How can a binder hold on to a helical surface where charged side chains are interspersed with aromatic and greasy ones? The charges need partners if they are to give up their water, while the nonpolar groups need close-fitting cover. That is the problem this site on a PCRF domain-containing protein poses for a nanobody.

Target: MTTIPVKKELLEELVDLKLKFLYDEIDKILAKWSYESPTQLLQDAKTGVLEEAEDDAITLKHLIDQREELFNLKRDWNNL

Starting nanobody: QVQLQESGGGSVQAGGSLTLSCAASGYTGPVITMGWFRQAPGKENEGVAAINFGGSRITYADSVKGRFTISRDNAKDTVYLRMNSLKPEDTAIYYCASRVYDEENDKVIKYWGQGTQVTVSS

Folding the sequences together gives this model.
């Protein structure tokens, strides 16, 4: 794996842009099913209350995992 | 606290134009979308137009397509609704609304303005 040096400010800007994209994609799914909470949608899809959202729930879980990764990265930067 | 302040409403003759503005302040989380709803006397609330943060996702009600244009100025935290070719049936109270992600409670919250009256006379 080759690495390259980059400015911290550029990385922070790219992470913030990615977070905004993730929130837009999360909201598309929440709005489609009339949910306000990702946790509730995932739970209802898992338990069968909302079986028809199974594919969207898989996508939503991936989006949330990506968001958590970025939150962890930002937290680590603020501890430097 | 979140505030949505509409302006630009008023009276105009059919065929005329108005531009509504909605200035937003006080958000503590990411704003996902902003948009406009309207309610005419005796009718249900109707979504008119919405735009996401980046401007890449725009929706319009069929009744206003081609006549209304939504736009956003992120530097001013302001969304605009340019209304052309106004008809008497466009008469309503127009409400600015936003969807914001509350990261602490991990959910979307909707915020509403107080509304601005648009009256179109024939």

Residues are numbered sequentially along each chain, not by an antibody scheme. Every structure and binding outcome here is a computer prediction, not a measurement.

The target's helices present Lys20, Tyr23, Asp24, Asp27, Lys28, Pro38, Arg67 and Phe71, and a loop supplies Glu36 and Ser37. All mutations are in the nanobody. Each mutant is compared with the baseline, the best design so far.

## Mutant 1

Pro30 in CDR1 rests against the target's Tyr23, while Glu103 in CDR3 hydrogen-bonds to that tyrosine and touches both it and Phe71. What does Pro30→Val/Glu103→Met do?

Result: The modelled interface deteriorates sharply. Both new side chains touch Tyr23, and the binder's Arg57 gains a salt bridge to Asp27, but the hydrogen bond and Phe71 contact disappear. Those losses, or the loss of proline's rigidity, may be responsible.

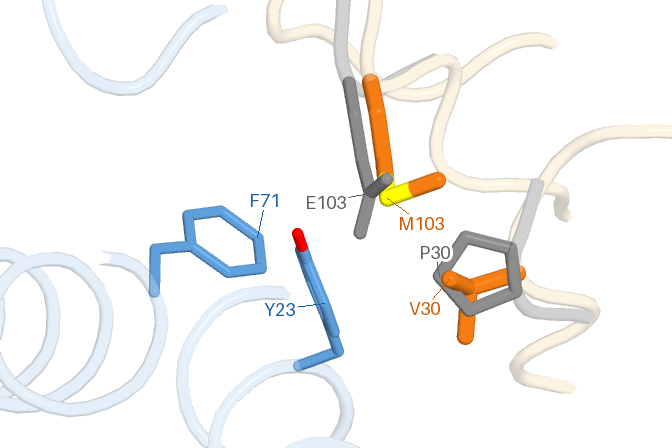
Pro30→Val/Glu103→Met beside Tyr23 and Phe71, with old side chains gray, new ones orange and target residues blue. These views use one predicted model apiece and draw its polar contacts as dashes; only those that persist from model to model count as bonds in the text.

## Mutant 2

Arg99 in CDR3 forms a salt bridge with the target's Asp27, and Glu103 bonds to Tyr23. How does the nonpolar pair Arg99→Ile/Glu103→Leu fare?

Result: Predicted binding is greatly reduced, with no reliable binding geometry. Neither replacement can make its predecessor's polar interaction, and leaving Asp27 without a partner is plausibly costly.

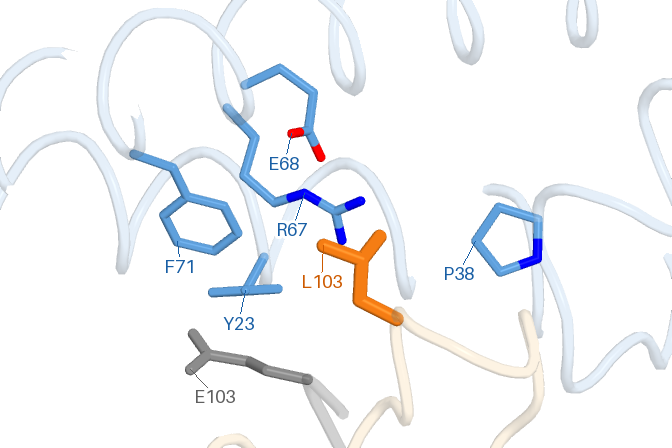
Glu103→Leu, overlaid on the baseline pose, near Tyr23, Arg67 and Phe71.

## Mutant 3

Phe53 in CDR2 lies against the target's Lys20. Tyr101 in CDR3 contacts Tyr23 and Pro38 and hydrogen-bonds to Arg67. What follows from Phe53→Tyr/Tyr101→Ser?

Result: The pair is expected to hurt badly, and the model cannot place the nanobody with confidence. Serine is probably too small to cover Tyr23 and Pro38, though the added hydroxyl at 53 may contribute.

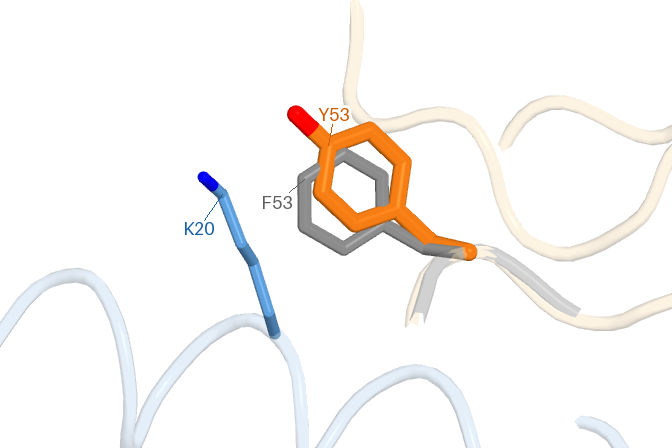
Phe53→Tyr, overlaid on the baseline pose, beside Lys20.

## Mutant 4

What if the same Lys20 and Tyr23/Pro38 contacts are entrusted to Phe53→Tyr/Tyr101→His?

Result: Again predicted binding falls steeply and the pose is uncertain. Histidine, smaller and more polar than tyrosine, may cover the patch poorly. Since both mutants contain Tyr53, however, that could be the common cause.

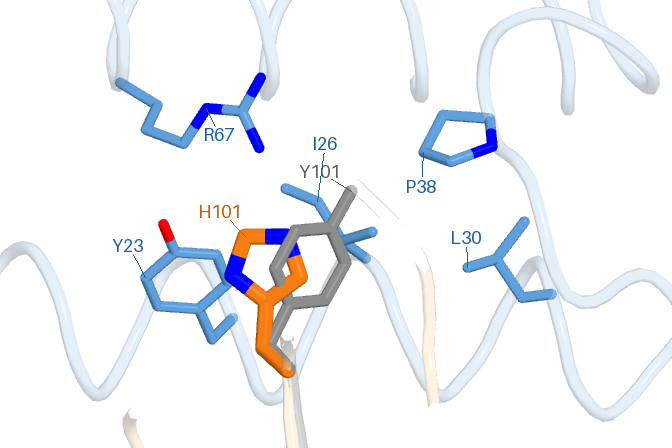
Tyr101→His, overlaid on the baseline pose, among Tyr23, Ile26, Leu30, Pro38 and Arg67.

## Mutant 5

In CDR3, Lys107 touches the target's Ser37, and Val108 makes a backbone-to-backbone hydrogen bond with Glu36. What is the effect of Lys107→Tyr/Val108→Leu?

Result: The modelled interface deteriorates severely, leaving no dependable pose. Extra bulk may disturb the backbone pairing, and a positive charge is lost near an acidic residue.

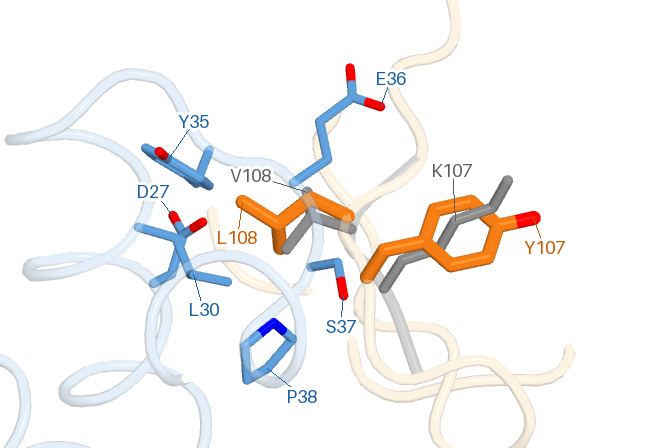
Lys107→Tyr/Val108→Leu, overlaid on the baseline pose, near Asp27, Glu36 and Ser37.

## Mutant 6

Arg57 in CDR2 pairs with the target's Asp24 but also lies against the like-charged Lys28. Asp106 in CDR3 pairs with Arg67. How does Arg57→Gln/Asp106→Ser compare?

Result: Predicted binding is much reduced, and no clear arrangement emerges. Neutral side chains can form neither salt bridge, and losing one or both apparently outweighs any relief near Lys28.

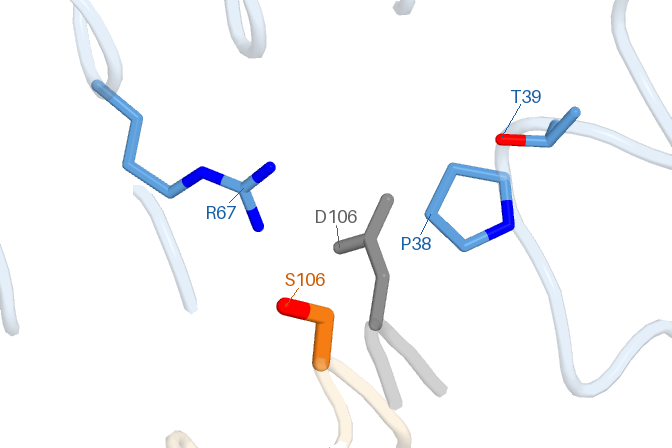
Asp106→Ser, overlaid on the baseline pose, near Pro38, Thr39 and Arg67.

## Mutant 7

Phe53 covers the target's Lys20, and Glu103 reaches Tyr23 and Phe71. What happens with Phe53→Leu/Glu103→Asp?

Result: The modelled interface deteriorates. Leu53 still touches Lys20, Asp103 keeps the hydrogen bond, and the binder's Tyr101 now leans on Arg67. The shorter acid no longer packs against either aromatic ring, so reduced nonpolar contact is a possible cause.

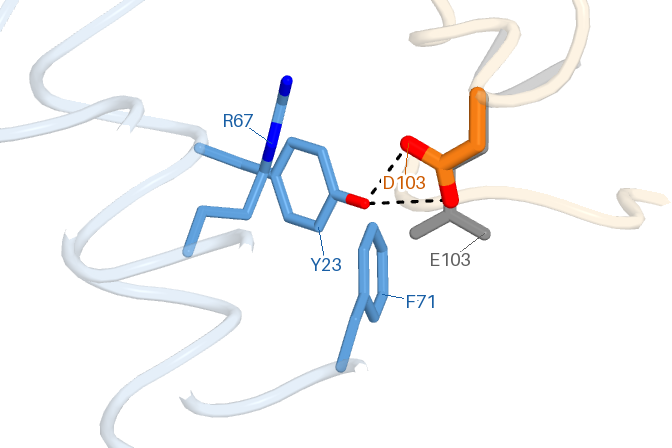
Glu103→Asp with Tyr23, Arg67 and Phe71.

## Mutant 8

With Phe53 on the target's Lys20 and Arg99 paired to Asp27, what does Phe53→Leu/Arg99→Tyr change?

Result: A large loss of binding is predicted, without a trustworthy pose. Leu53 was compatible with a defined complex in mutant 7, so suspicion falls on tyrosine, which cannot balance Asp27's charge.

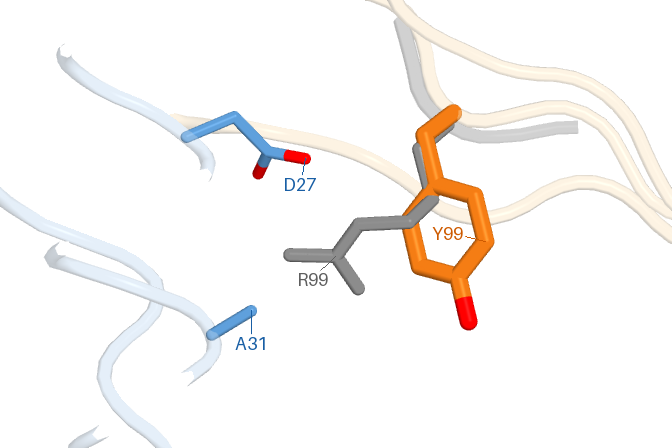
Arg99→Tyr, overlaid on the baseline pose, near Asp27 and Ala31.

## Mutant 9

Ile32 in CDR1 touches the target's Asp27, while Tyr101 contacts Tyr23 and Pro38 and bonds to Arg67. What comes of Ile32→Leu/Tyr101→Trp?

Result: Predicted binding is improved, and this mutant becomes the baseline. Leu32 reaches Tyr23 as well as Asp27. Trp101 gives up the Arg67 bond but spans Tyr23, Ile26, Leu30 and Pro38. The backbones of the binder's Phe53 and Gly54 gain hydrogen bonds to Asp24, while Glu103 loses its hold on Tyr23 and Phe71. Broader hydrophobic coverage probably helps, although neither mutation is tested alone.

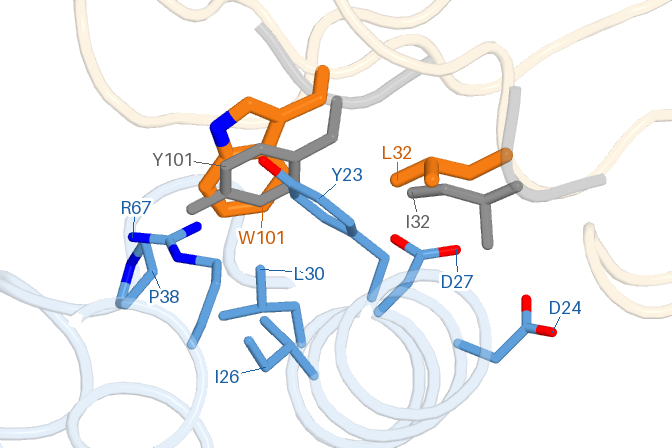
Ile32→Leu/Tyr101→Trp with Tyr23, Ile26, Asp27, Leu30 and Pro38.

## Mutant 10

Val108 bonds to the target's Glu36 through its backbone alone. What does Val108→Ser do?

Result: The modelled interface improves, so Ser108 joins the baseline. The backbone bond persists, the new hydroxyl hydrogen-bonds to Asp27, and the binder's Lys107 settles against Glu36. A small donor seems to suit the neighbouring carboxylate better than valine's methyl groups do.

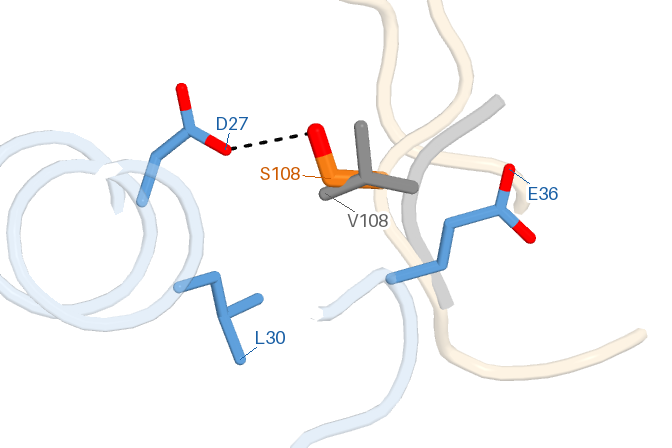
Val108→Ser near Asp27, Leu30 and Glu36.

## Mutant 11

Leu32 sits against the target's Tyr23 and Asp27, and Asp106 pairs with Arg67. How does Leu32→Gln/Asp106→Tyr fare?

Result: These mutations are expected to hurt greatly, and the nanobody's placement becomes uncertain. A nonpolar contact turns polar and a salt bridge partner is removed; either could explain it.

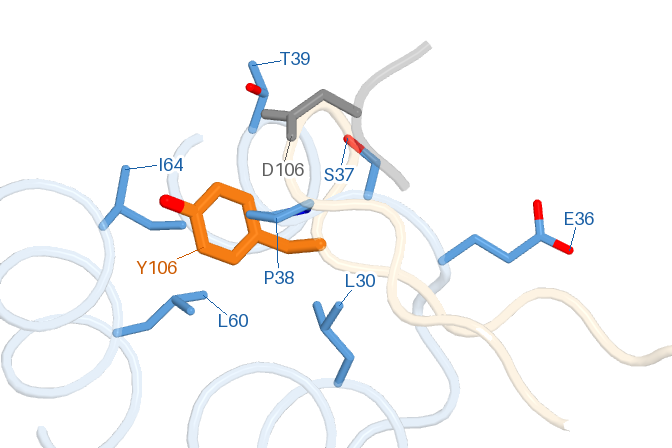
Asp106→Tyr, overlaid on the baseline pose, near Glu36, Ser37, Pro38 and Thr39.

## Mutant 12

Ser108 bonds to the target's Asp27 by its side chain and to Glu36 by its backbone. What about Ser108→Asn?

Result: Predicted binding drops sharply, with no convincing pose. Asparagine can also donate hydrogen bonds, so polarity alone is not enough. Like leucine in mutant 5, it may be too large for this spot.

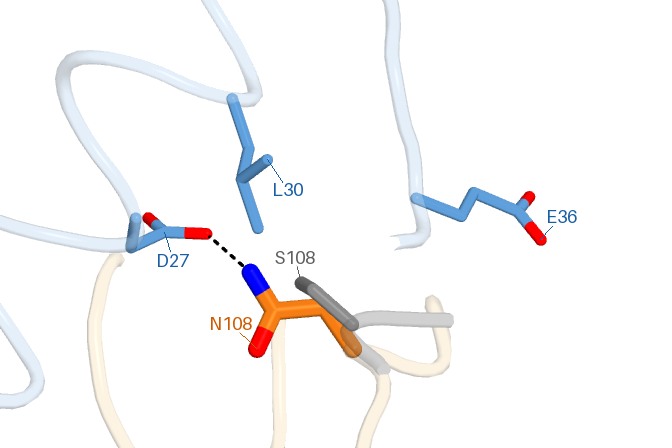
Ser108→Asn near Asp27, Leu30 and Glu36.

## Mutant 13

The backbone of Gly54 in CDR2 bonds to the target's Asp24. In this baseline, Arg57 bonds to Asp24's backbone, pairs with Glu25 and lies against Lys28. What follows from Gly54→Glu/Arg57→Leu?

Result: Predicted binding is essentially unchanged, and the baseline stays. Glu54 keeps the backbone bond but brings a negative charge near Asp24, while Leu57 makes no lasting contact. Arg57 appears dispensable here, perhaps because repulsion from Lys28 offsets its attractions. In hindsight, that makes Asp106→Ser the likelier problem in mutant 6.

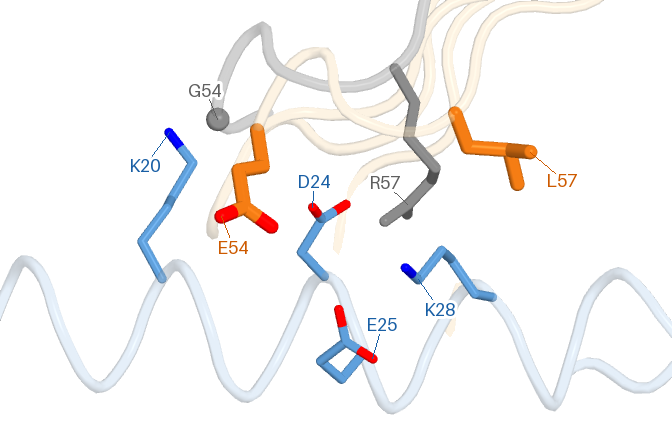
Gly54→Glu/Arg57→Leu with Lys20, Asp24, Glu25 and Lys28.

## Mutant 14

Arg99 pairs with the target's Asp27 and touches Ala31. Lys107 pairs with Glu36 and touches Ser37. What is the effect of Arg99→Met/Lys107→Glu?

Result: The modelled interface deteriorates markedly, and no pose can be trusted. Methionine offers length without charge, and Glu107 would face another acid, so both changes probably work against this acidic stretch.

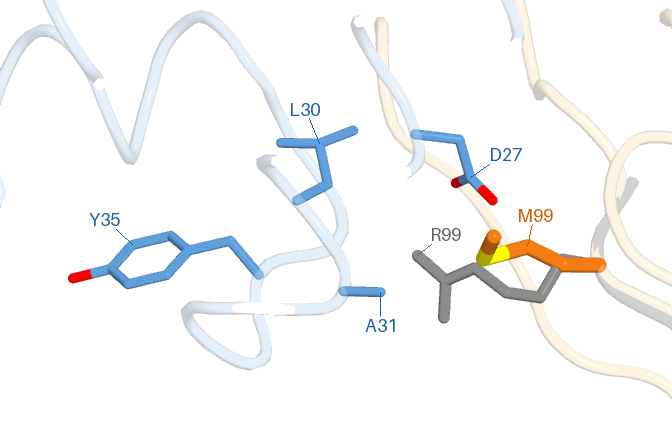
Arg99→Met, overlaid on the baseline pose, near Asp27, Leu30, Ala31 and Tyr35.

## Mutant 15

Gly54 makes its backbone bond to the target's Asp24, and Glu103 now only grazes Tyr23. What does Gly54→Ala/Glu103→Met do?

Result: The pair is expected to help and enters the baseline. Ala54 retains the bond, and Met103 lies against Tyr23. The binder's Phe53 also reaches Phe21, and Arg57 regains its Asp24 salt bridge. Unlike in mutant 1, methionine here replaces a glutamate with little left to lose. Alanine may also steady CDR2, so the credit cannot be divided.

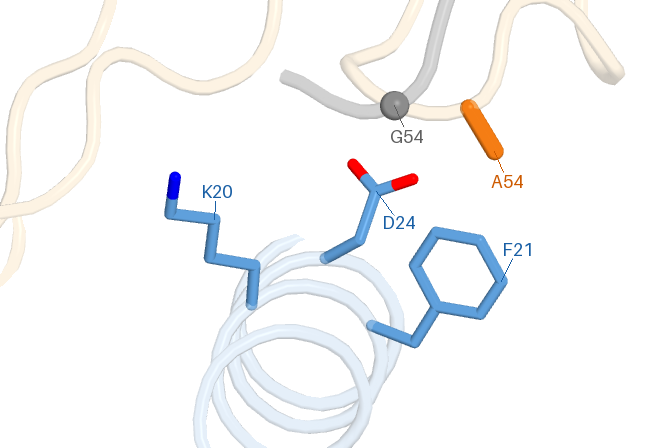
Gly54→Ala near Lys20, Phe21 and Asp24.

## Mutant 16

Phe53 contacts the target's Lys20, Phe21 and Asp24, bonding to the last through its backbone, and Asp106 pairs with Arg67. How does Phe53→Ile/Asp106→Gln compare?

Result: Predicted binding is far weaker, and the model finds no reliable complex. Isoleucine lacks the broad ring and glutamine lacks the charge; either loss may matter.

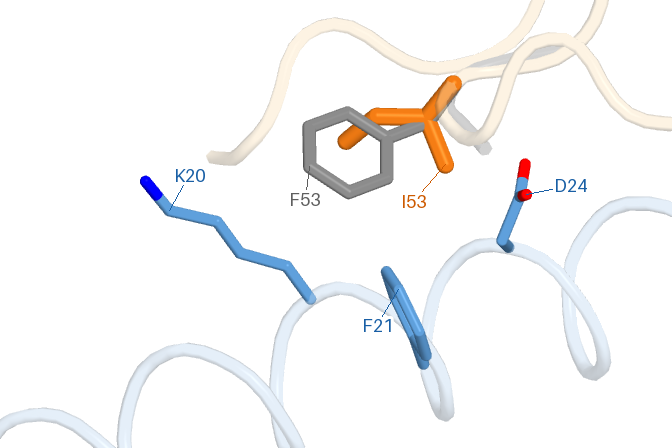
Phe53→Ile, overlaid on the baseline pose, near Lys20, Phe21 and Asp24.

## What the predictions favor

The best design is mutant 15, carrying Ile32→Leu/Gly54→Ala/Tyr101→Trp/Glu103→Met/Val108→Ser. Its interface is modelled with confidence, and its predicted binding is greatly improved over the start.

Final nanobody: QVQLQESGGGSVQAGGSLTLSCAASGYTGPVLTMGWFRQAPGKENEGVAAINFAGSRITYADSVKGRFTISRDNAKDTVYLRMNSLKPEDTAIYYCASRVWDMENDKSIKYWGQGTQVTVSS

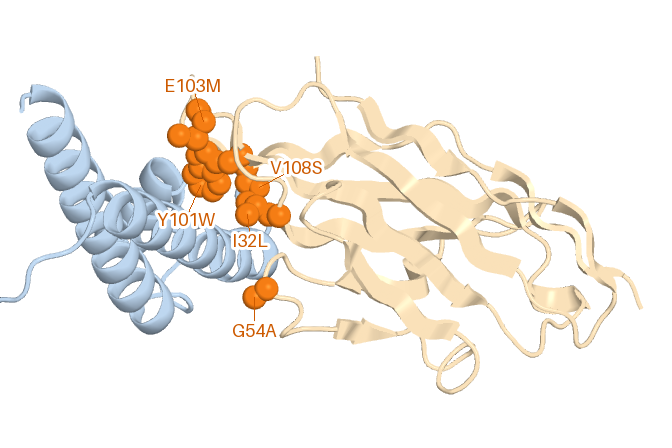
The final complex, with the target pale blue, the nanobody pale orange and side chains that differ from the start as orange spheres.

The predictions favor broad nonpolar cover around the target's Tyr23. The binder's Trp101 spans the patch extending to Ile26, Leu30 and Pro38, with Pro30, Leu32 and Met103 also meeting the tyrosine. Nearby, Phe53 covers Lys20 and Phe21, while the backbone at 53 and 54 bonds to Asp24.

They also favor keeping the target's charges partnered: Asp27 with the binder's Arg99 and Ser108, Arg67 with Asp106, and the Glu36 loop with Lys107 and the backbone of 108. Arg57 looks more negotiable.

The changes to avoid are larger side chains at 108, small or more polar ones at 101, and replacements for Phe53, Arg99, Asp106 or Lys107. The evidence is most direct at 108, the only position mutated alone; the other preferences are inferred from paired mutations.